# A minibinder against a bacterial phosphatase-like domain

The starting design is an 87-residue helical minibinder that lies against its target mainly by its first helix. The target is a bacterial protein, or one domain of it, described as a beta-lactamase hydrolase-like protein with a phosphatase-like domain.

Target sequence: MKIINLTDHLAVSAQPTPADMATLAADGYQTVICNRPDGETDGQPTMADMEAAATAAGLRFVRYPVNATTFPGAAPADMAAEFDNQEKTLAYCRTGTRCTNLWVVTRSEEQRGEAEAKALALGFELSLANQAR

Starting binder sequence: EEEELTQEELAEFLEMAEDFDAMFEDAFNQNAQQGQGQGPSPEQLRELYRRMRNRFYRSGNRRLYRRFRRFFSRNRRFRRFFRRLHQ

Backbone model:
């Protein structure tokens, strides 16, 4: 499973499997955030299945699904808190792009330029974050 | 700067960006290996570019096409393979 680090404690990825939750726990992750709505692709693990697997592995599981229509979601301050709480955290969506846009849009004004530059250098498209603010 | 996309256009552009990411990762994985993986071949990259270009060019939406070209030309995963084209 390919993981892309955004900060010392926050990483993003494409959709994991339920089995990947045990691997993440073994690697010291504490929290998994799901930014992907159910039902986007045939065979996609549901949030319920992912949460069960994460909980069984000892991980905290956070549900915050977004798509282009709903971005940045109902409570972006809650996402900022989850991204910034110092827990080793993986956020996933379909490919990691939505997660990265959520991270950028939740940065303080002082940090947003640096976050944008890093996300672009990593190859992420940022139209969602840019149009949200 | 960039023109603001409508919500429908933004949804389409997000889908394109995610499709690009997924196709890139699939090509990388099919070429076999971490560490020895060279990523997509030049032929795979040309086909990926052609598909994405045609998707937005045929739509007739010049704003999406312009943003696609900017995204593509600045994407670090793709730019290294295309440096010879800019000589």
């Amino acid at each position: 499973m390919k993981i892309i680090n955004l900060t010392d404690h926050l990483a993003v990825s494409a959709q994991p499997t339920p089995a990947d939750m045990a691997t993440l726990a073994a690697d010291g992750y504490q929290t998994v955030i799901c930014n992907r709505p159910d039902g986007e692709t045939d065979g996609q693990p549901t949030m319920a299945d992912m949460e069960a697997a994460a909980t069984a592995a000892g991980l905290r599981f956070v549900r915050y699904p977004v798509n282009a229509t709903t971005f940045p979601g109902a409570a972006p301050a809650d996402m900022a808190a989850e991204f910034d709480n110092q827990e080793k955290t993986l956020a996933y969506c379909r490919t990691g792009t939505r997660c990265t846009n959520l991270w950028v849009v939740t940065r303080s004004e002082e940090q947003r330029g640096e976050a944008e530059a890093k996300a672009l250098a990593l190859g992420f498209e940022l139209s969602l974050a840019n149009q949200a603010r | 700067e960039e023109e603001e996309l409508t919500q429908e256009e933004l949804a389409e552009f997000l889908e394109m960006a995610e499709d690009f990411d997924a196709m890139f990762e699939d090509a990388f994985n099919q070429n076999a290996q971490q560490g020895q993986g060279q990523g997509p071949s030049p032929e795979q990259l040309r086909e990926l570019y052609r598909r994405m270009r045609n998707r937005f060019y045929r739509s007739g939406n010049r704003r999406l096409y312009r943003r696609f070209r900017r995204f593509f030309s600045r994407n670090r995963r793709f730019r290294r393979f295309f440096r010879r084209l800019h000589q």

In the binder's first helix, Leu10 and Leu14 meet the target's Leu128, while Phe13 and Ala17 lie against its Glu125. Further along, the binder's Glu18, Asp19 and Asp21 face the target's Arg94, Thr95, Thr97 and Arg98. The binder's N-terminal loop reaches the target's Gln131, and its third helix and nearby residues add contacts between the target's Gly123 and Gln131.

All structures here, and all verdicts on whether binding rises, falls or holds, come from computation rather than measurement. Each round alters the incumbent, the best design so far, and is compared with it.

## Round 1: E18Q

The binder's Glu18, in the first helix, rests against the target's Arg94 and Thr95 and forms salt bridges with Arg94 and Arg98. With E18Q, computed binding goes down sharply, and the incumbent stays. The variant cannot be placed reliably on the target. Glutamine keeps glutamate's shape but lacks its charge, which suggests that this arginine-rich patch needs an anion.

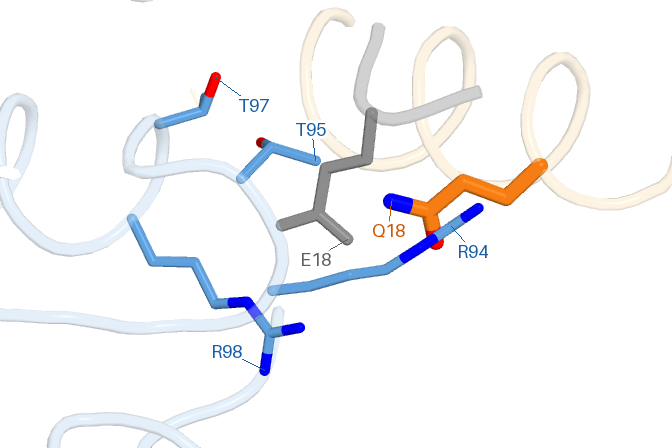
E18Q is overlaid on the earlier pose near the target's Arg94, Thr95, Thr97 and Arg98, with the old side chain gray, the new one orange and target residues blue. These views use one predicted model apiece and draw its polar contacts as dashes; the discussion ignores those that don't recur across predictions.

## Round 2: A11R

Ala11, also in the binder's first helix, only grazes the target's Ala68. The A11R variant is expected to be a much weaker binder and is dropped. Its position on the target is uncertain, so contacts cannot explain the loss. A long cation may be hard to accommodate on a helix that approaches the target's arginines.

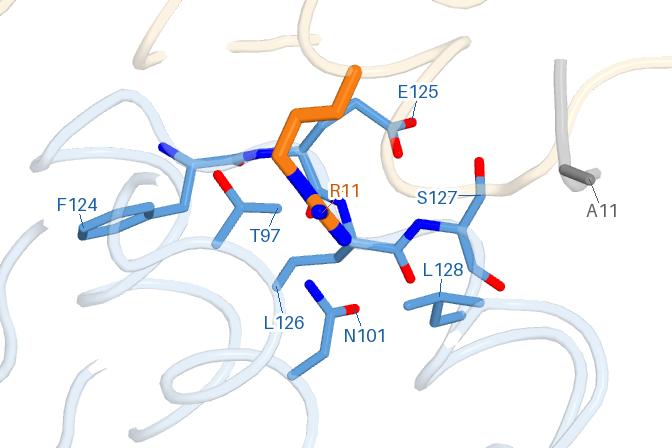
A11R is overlaid on the earlier pose, with the target's Thr97, Asn101 and Phe124 through Leu128.

## Round 3: E3R+F71K

Glu3, in the binder's N-terminal loop, brushes the target's Gln131, and Phe71, in the third helix, leans on the target's Glu125. The pair E3R+F71K is computed to be unfavorable and is not kept. No dependable bound arrangement emerges. Losing the aromatic ring may matter, but its effect cannot be separated here from the charge reversal at position 3.

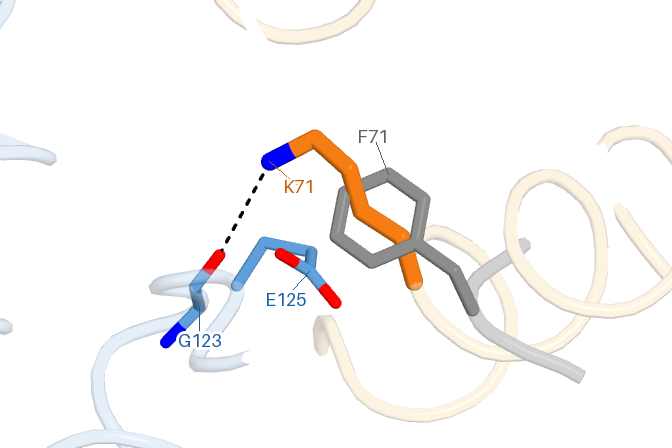
F71K is shown with the target's Gly123 and Glu125.

## Round 4: L14P

The binder's Leu14 sits midway along the contact face of the first helix, touching the target's Ala68, Arg98 and Leu128. Under L14P the modelled interaction gets far weaker, and leucine stays. The variant has no well-defined placement. Proline lacks a backbone amide hydrogen, so it probably distorts the helix that carries much of the interface.

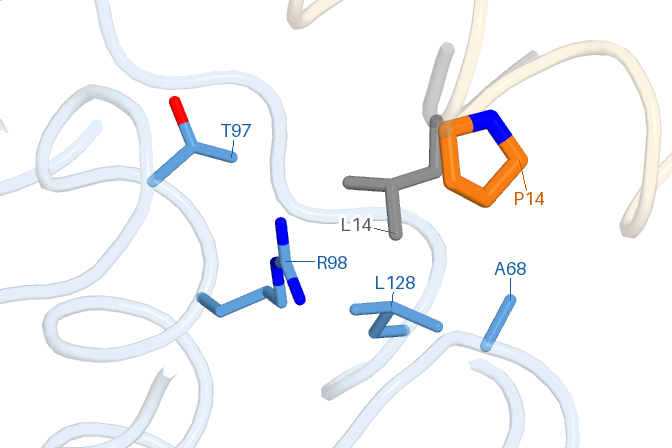
L14P is overlaid on the earlier pose beside the target's Ala68, Thr97, Arg98 and Leu128.

## Round 5: A17R+N75H

The binder's Ala17 lies against the target's Glu125, while Asn75, in a binder loop, hydrogen-bonds to the backbone of the target's Gly123. Computed binding falls steeply with A17R+N75H, leaving the incumbent in place. How the variant would sit is unresolved. Arginine may crowd a space suited to alanine, or histidine may spoil the hydrogen bond.

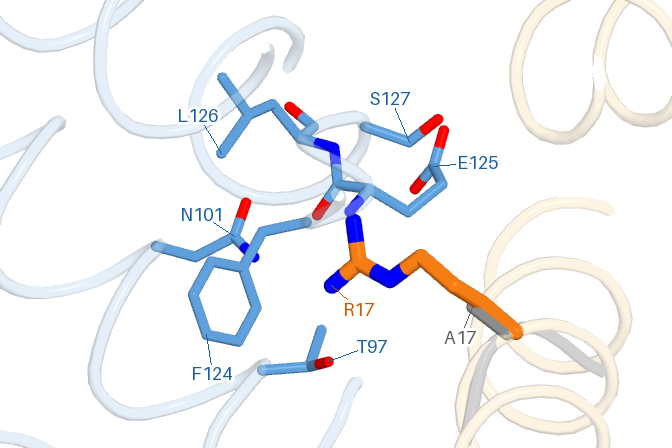
A17R is overlaid on the earlier pose, with the target's Thr97, Asn101 and Phe124 through Ser127.

## Round 6: F28A

Phe28, late in the binder's first helix, has no lasting contact with the target. F28A is computed to be favorable, and the variant becomes the incumbent. Ala28 makes no lasting contact either, and the binder's Glu18 loses its salt bridge to the target's Arg94 while keeping the one to Arg98. The contacts do not explain the gain, which may come from how the binder's own helices settle.

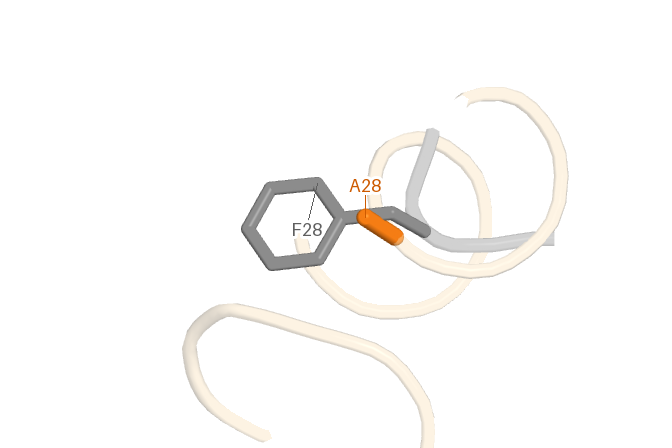
F28A is shown with no target residue near enough to draw.

## Round 7: L10Y

Early in the first helix, the binder's Leu10 nestles against the target's Ser127, Leu128 and Gln131. L10Y is expected to give a far weaker binder and is discarded. No trustworthy complex is predicted. Tyrosine's rigid, hydroxyl-bearing ring is plausibly too large for a site that suits a branched aliphatic group.

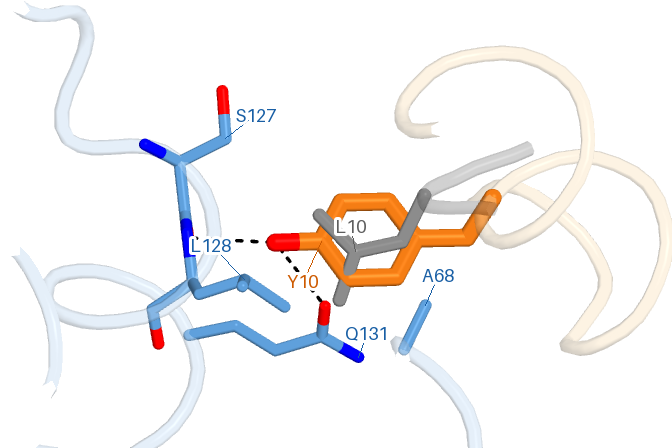
L10Y is shown among the target's Ala68, Ser127, Leu128 and Gln131.

## Round 8: D21Q+D26S

In the binder's first helix, Asp21 touches the target's Thr95 and hydrogen-bonds to Thr95 and Thr97, whereas Asp26 has no persistent partner on the target. With D21Q+D26S the modelled interaction gets stronger, and both changes join F28A in the incumbent.

Gln21 gives up those hydrogen bonds but spans the target's Thr95, Gly123 and Phe124, while Ser26 stays out of contact. The binder's Glu18 regains its bridge to the target's Arg94, its Glu15 gains a backbone hydrogen bond with that arginine, and its Phe13 reaches the target's Ser127. Glutamine's longer, neutral side chain may suit the span between these target loops, though neither change is tested alone.

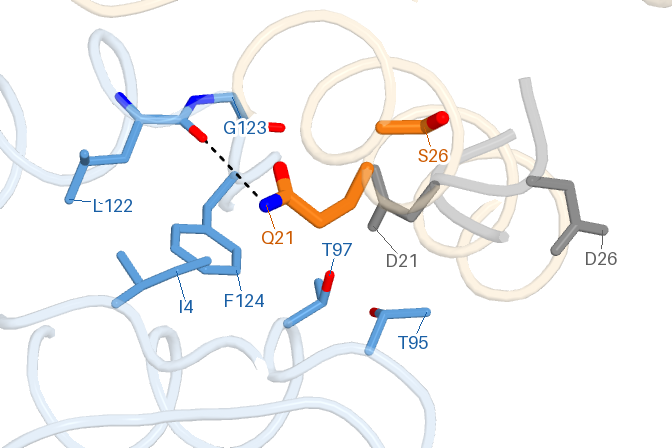
D21Q and D26S are shown with the target's Ile4, Thr95, Thr97, Leu122, Gly123 and Phe124.

## Round 9: L14Q

The binder's Leu14 still meets the target's Ala68, Arg98 and Leu128. L14Q leaves computed binding essentially unchanged, so the incumbent stands. Gln14 retains Ala68 and Leu128 but loses Arg98. The position apparently accepts a polar residue of similar size, consistent with proline's problem being its backbone.

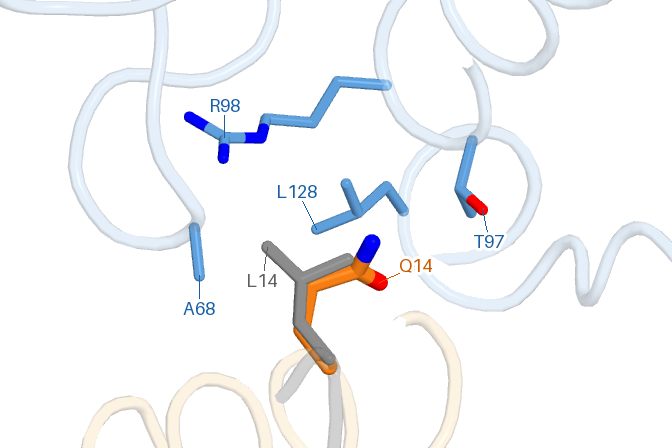
L14Q is shown beside the target's Ala68, Thr97, Arg98 and Leu128.

## Round 10: A22L

Ala22, in the binder's first helix, makes only glancing contact with the target's Thr95. The A22L variant is expected to be a stronger binder and takes over as incumbent. Leu22 now rests firmly on Thr95. The binder's Phe20 also gains contact with the target's Gly123, and its Gln21 hydrogen-bonds to the backbone of the target's Phe124. The larger nonpolar side chain likely fills a gap and steadies this stretch of helix.

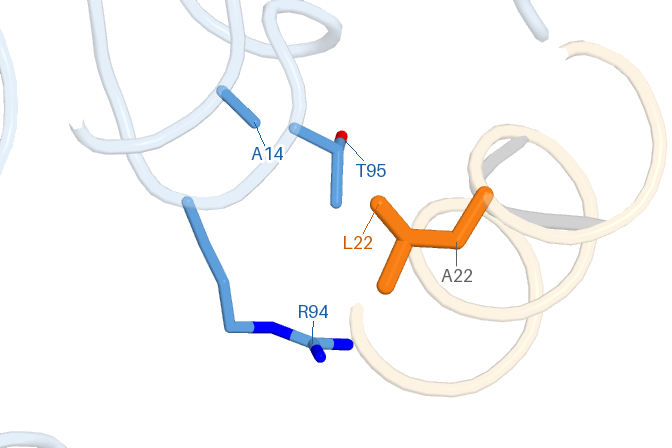
A22L is shown with the target's Ala14, Arg94 and Thr95.

## Round 11: F71R

The binder's Phe71 now covers the target's Leu120, Gly123, Phe124 and Glu125. F71R is computed to be strongly unfavorable and is set aside. Arg71 merely skims Glu125, and the binder's Phe20 loses the target's Gly123. Despite the nearby acid, this surface seems to favor a broad nonpolar ring over a cation, in keeping with the lysine-containing variant of round 3.

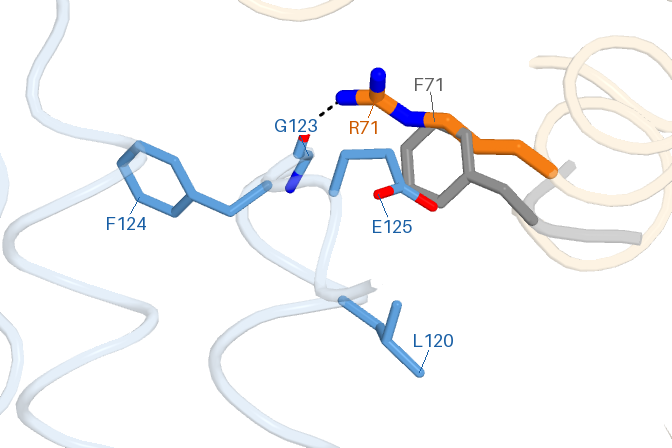
F71R is shown against the target's Leu120, Gly123, Phe124 and Glu125.

## Round 12: F20M+F24V

On the binder's first helix, Phe20 touches the target's Gly123, and Phe24 touches both Leu122 and Gly123. F20M+F24V makes the modelled interaction much weaker, and both rings are retained.

Neither replacement keeps a stable target contact. The binder's Glu25 meets the target's Lys2, but the binder's Phe13, Glu15 and Glu18 lose their links to the target's Ser127, Arg94 and Thr97, respectively. Glycine leaves backbone exposed that flat rings can cover, and the smaller pair probably cannot do so. Each change's share of the loss is unknown.

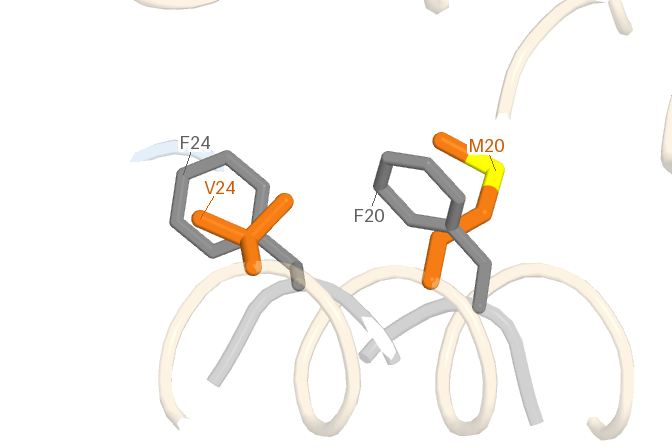
F24V and F20M are shown with the old binder overlaid on the new pose and no target residue near enough to draw.

## Round 13: L5I

Leu5, in the binder's N-terminal loop, makes a backbone hydrogen bond with the target's Gln131. With L5I, computed binding drops greatly, and the change is rejected. That bond survives, but the binder's Glu15 loses its bond with the target's Arg94, and its Gln21 leaves the target's Thr95. Local contacts offer no explanation, although branching closer to the backbone might shift the adjoining helix.

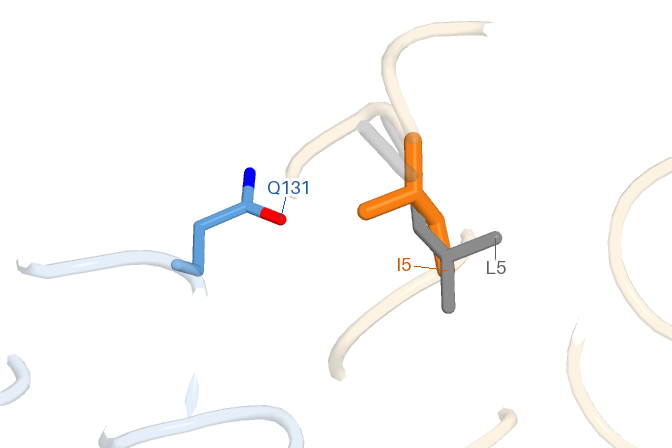
L5I is shown next to the target's Gln131.

## Round 14: L14Q

L14Q is tried again, now alongside Leu22, replacing the binder leucine that touches the target's Ala68, Arg98 and Leu128. The modelled interaction holds about level, and the incumbent remains. Gln14 keeps only Leu128, and the binder's Glu18 no longer lies against the target's Arg94, though their salt bridge persists. Full nonpolar contact at position 14 again appears dispensable.

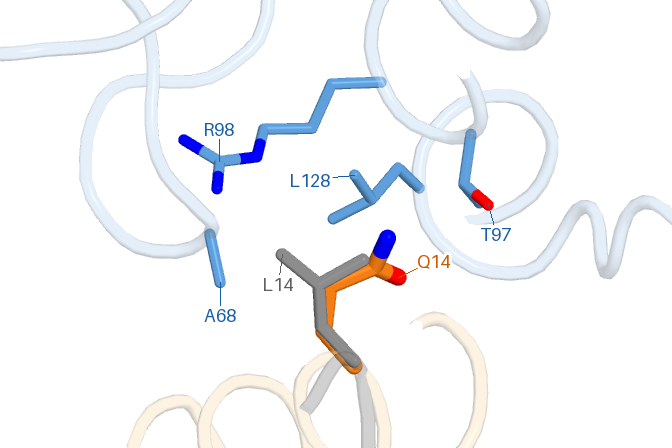
L14Q is drawn with the target's Ala68, Thr97, Arg98 and Leu128.

## Round 15: N29E

Asn29, toward the end of the binder's first helix, lightly touches the target's Lys2. N29E is computed to be roughly neutral and is not adopted. Glu29 forms no enduring contact, presumably because opposite charges at this exposed edge are as well served by water as by each other.

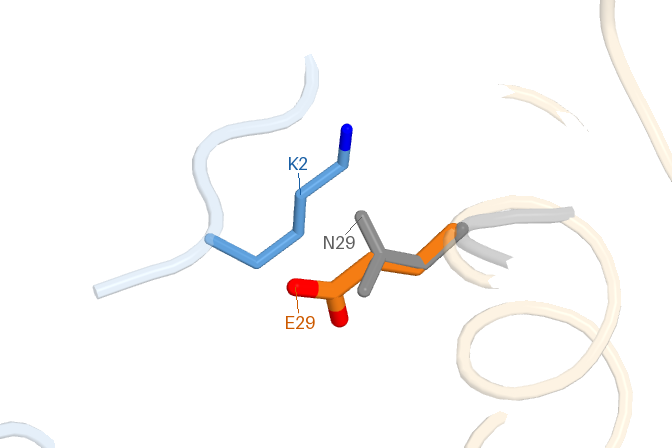
N29E is shown near the target's Lys2.

## Round 16: L14M+E18S

The binder's Leu14 contacts the target's Ala68, Arg98 and Leu128. Its Glu18 touches the target's Arg94, Thr95 and Thr97 and pairs with both arginines. L14M+E18S is expected to yield a much weaker binder, so the incumbent is kept. The variant finds no convincing placement. Given rounds 1, 9 and 14, the missing charge is the likelier cause, but methionine is not tested separately.

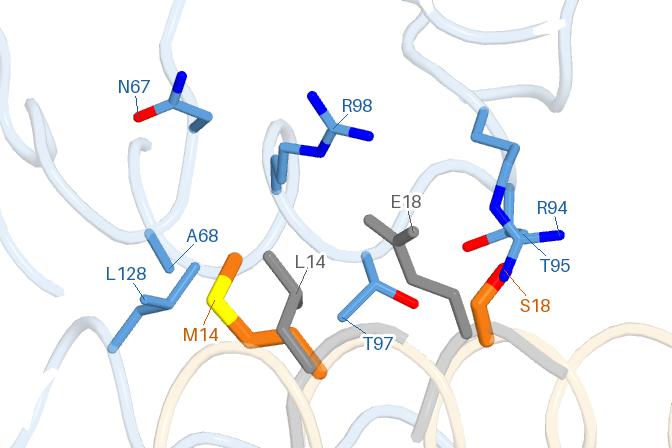
L14M and E18S are overlaid on the earlier pose, with the target's Asn67, Ala68, Arg94, Thr95, Thr97, Arg98 and Leu128.

## The resulting design

The best design is that of round 10, carrying D21Q+A22L+D26S+F28A. It is expected to be a much stronger binder than the start, and its interface is predicted with confidence.

Final binder sequence: EEEELTQEELAEFLEMAEDFQLMFESAANQNAQQGQGQGPSPEQLRELYRRMRNRFYRSGNRRLYRRFRRFFSRNRRFRRFFRRLHQ

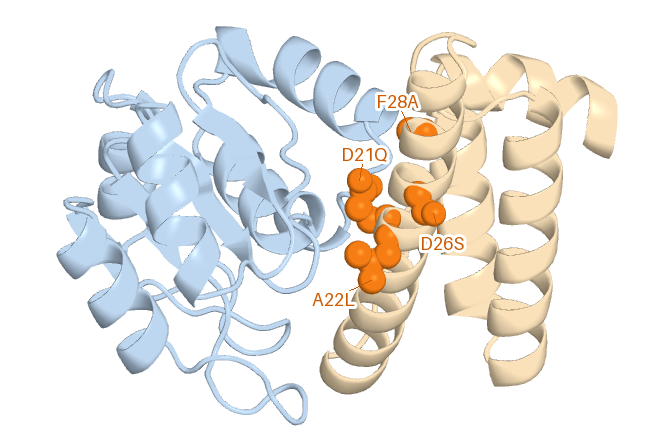
The final complex shows the target in pale blue, the binder in pale orange and the side chains that differ from the start as orange spheres.

## What the target wants

The predictions favor a binder with an unbroken first helix that presents an acid at position 18 to the target's Arg94 and Arg98, with Asp19 also pairing with Arg94. They favor leucine at binder position 10 against the target's Leu128, and leucine at 22 against its Thr95. Around the target's Gly123 they favor aromatic cover from the binder's Phe71 and from Phe20 and Phe24 taken together.

Glutamine at binder position 21 reaches the backbone of the target's Leu122 and Phe124, although its computed benefit is shared with Ser26. Position 14 accepts leucine or glutamine, position 29 asparagine or glutamate, and position 28 fares better as alanine than as phenylalanine.

The predictions argue against neutralizing position 18 and against proline at 14, tyrosine at 10, isoleucine at 5 and arginine at 11 or 71. The combination of Arg17 and His75 is also disfavored. Every variant that adds a positive side chain is computed to bind more weakly, even when that side chain replaces a residue touching the target's Glu125.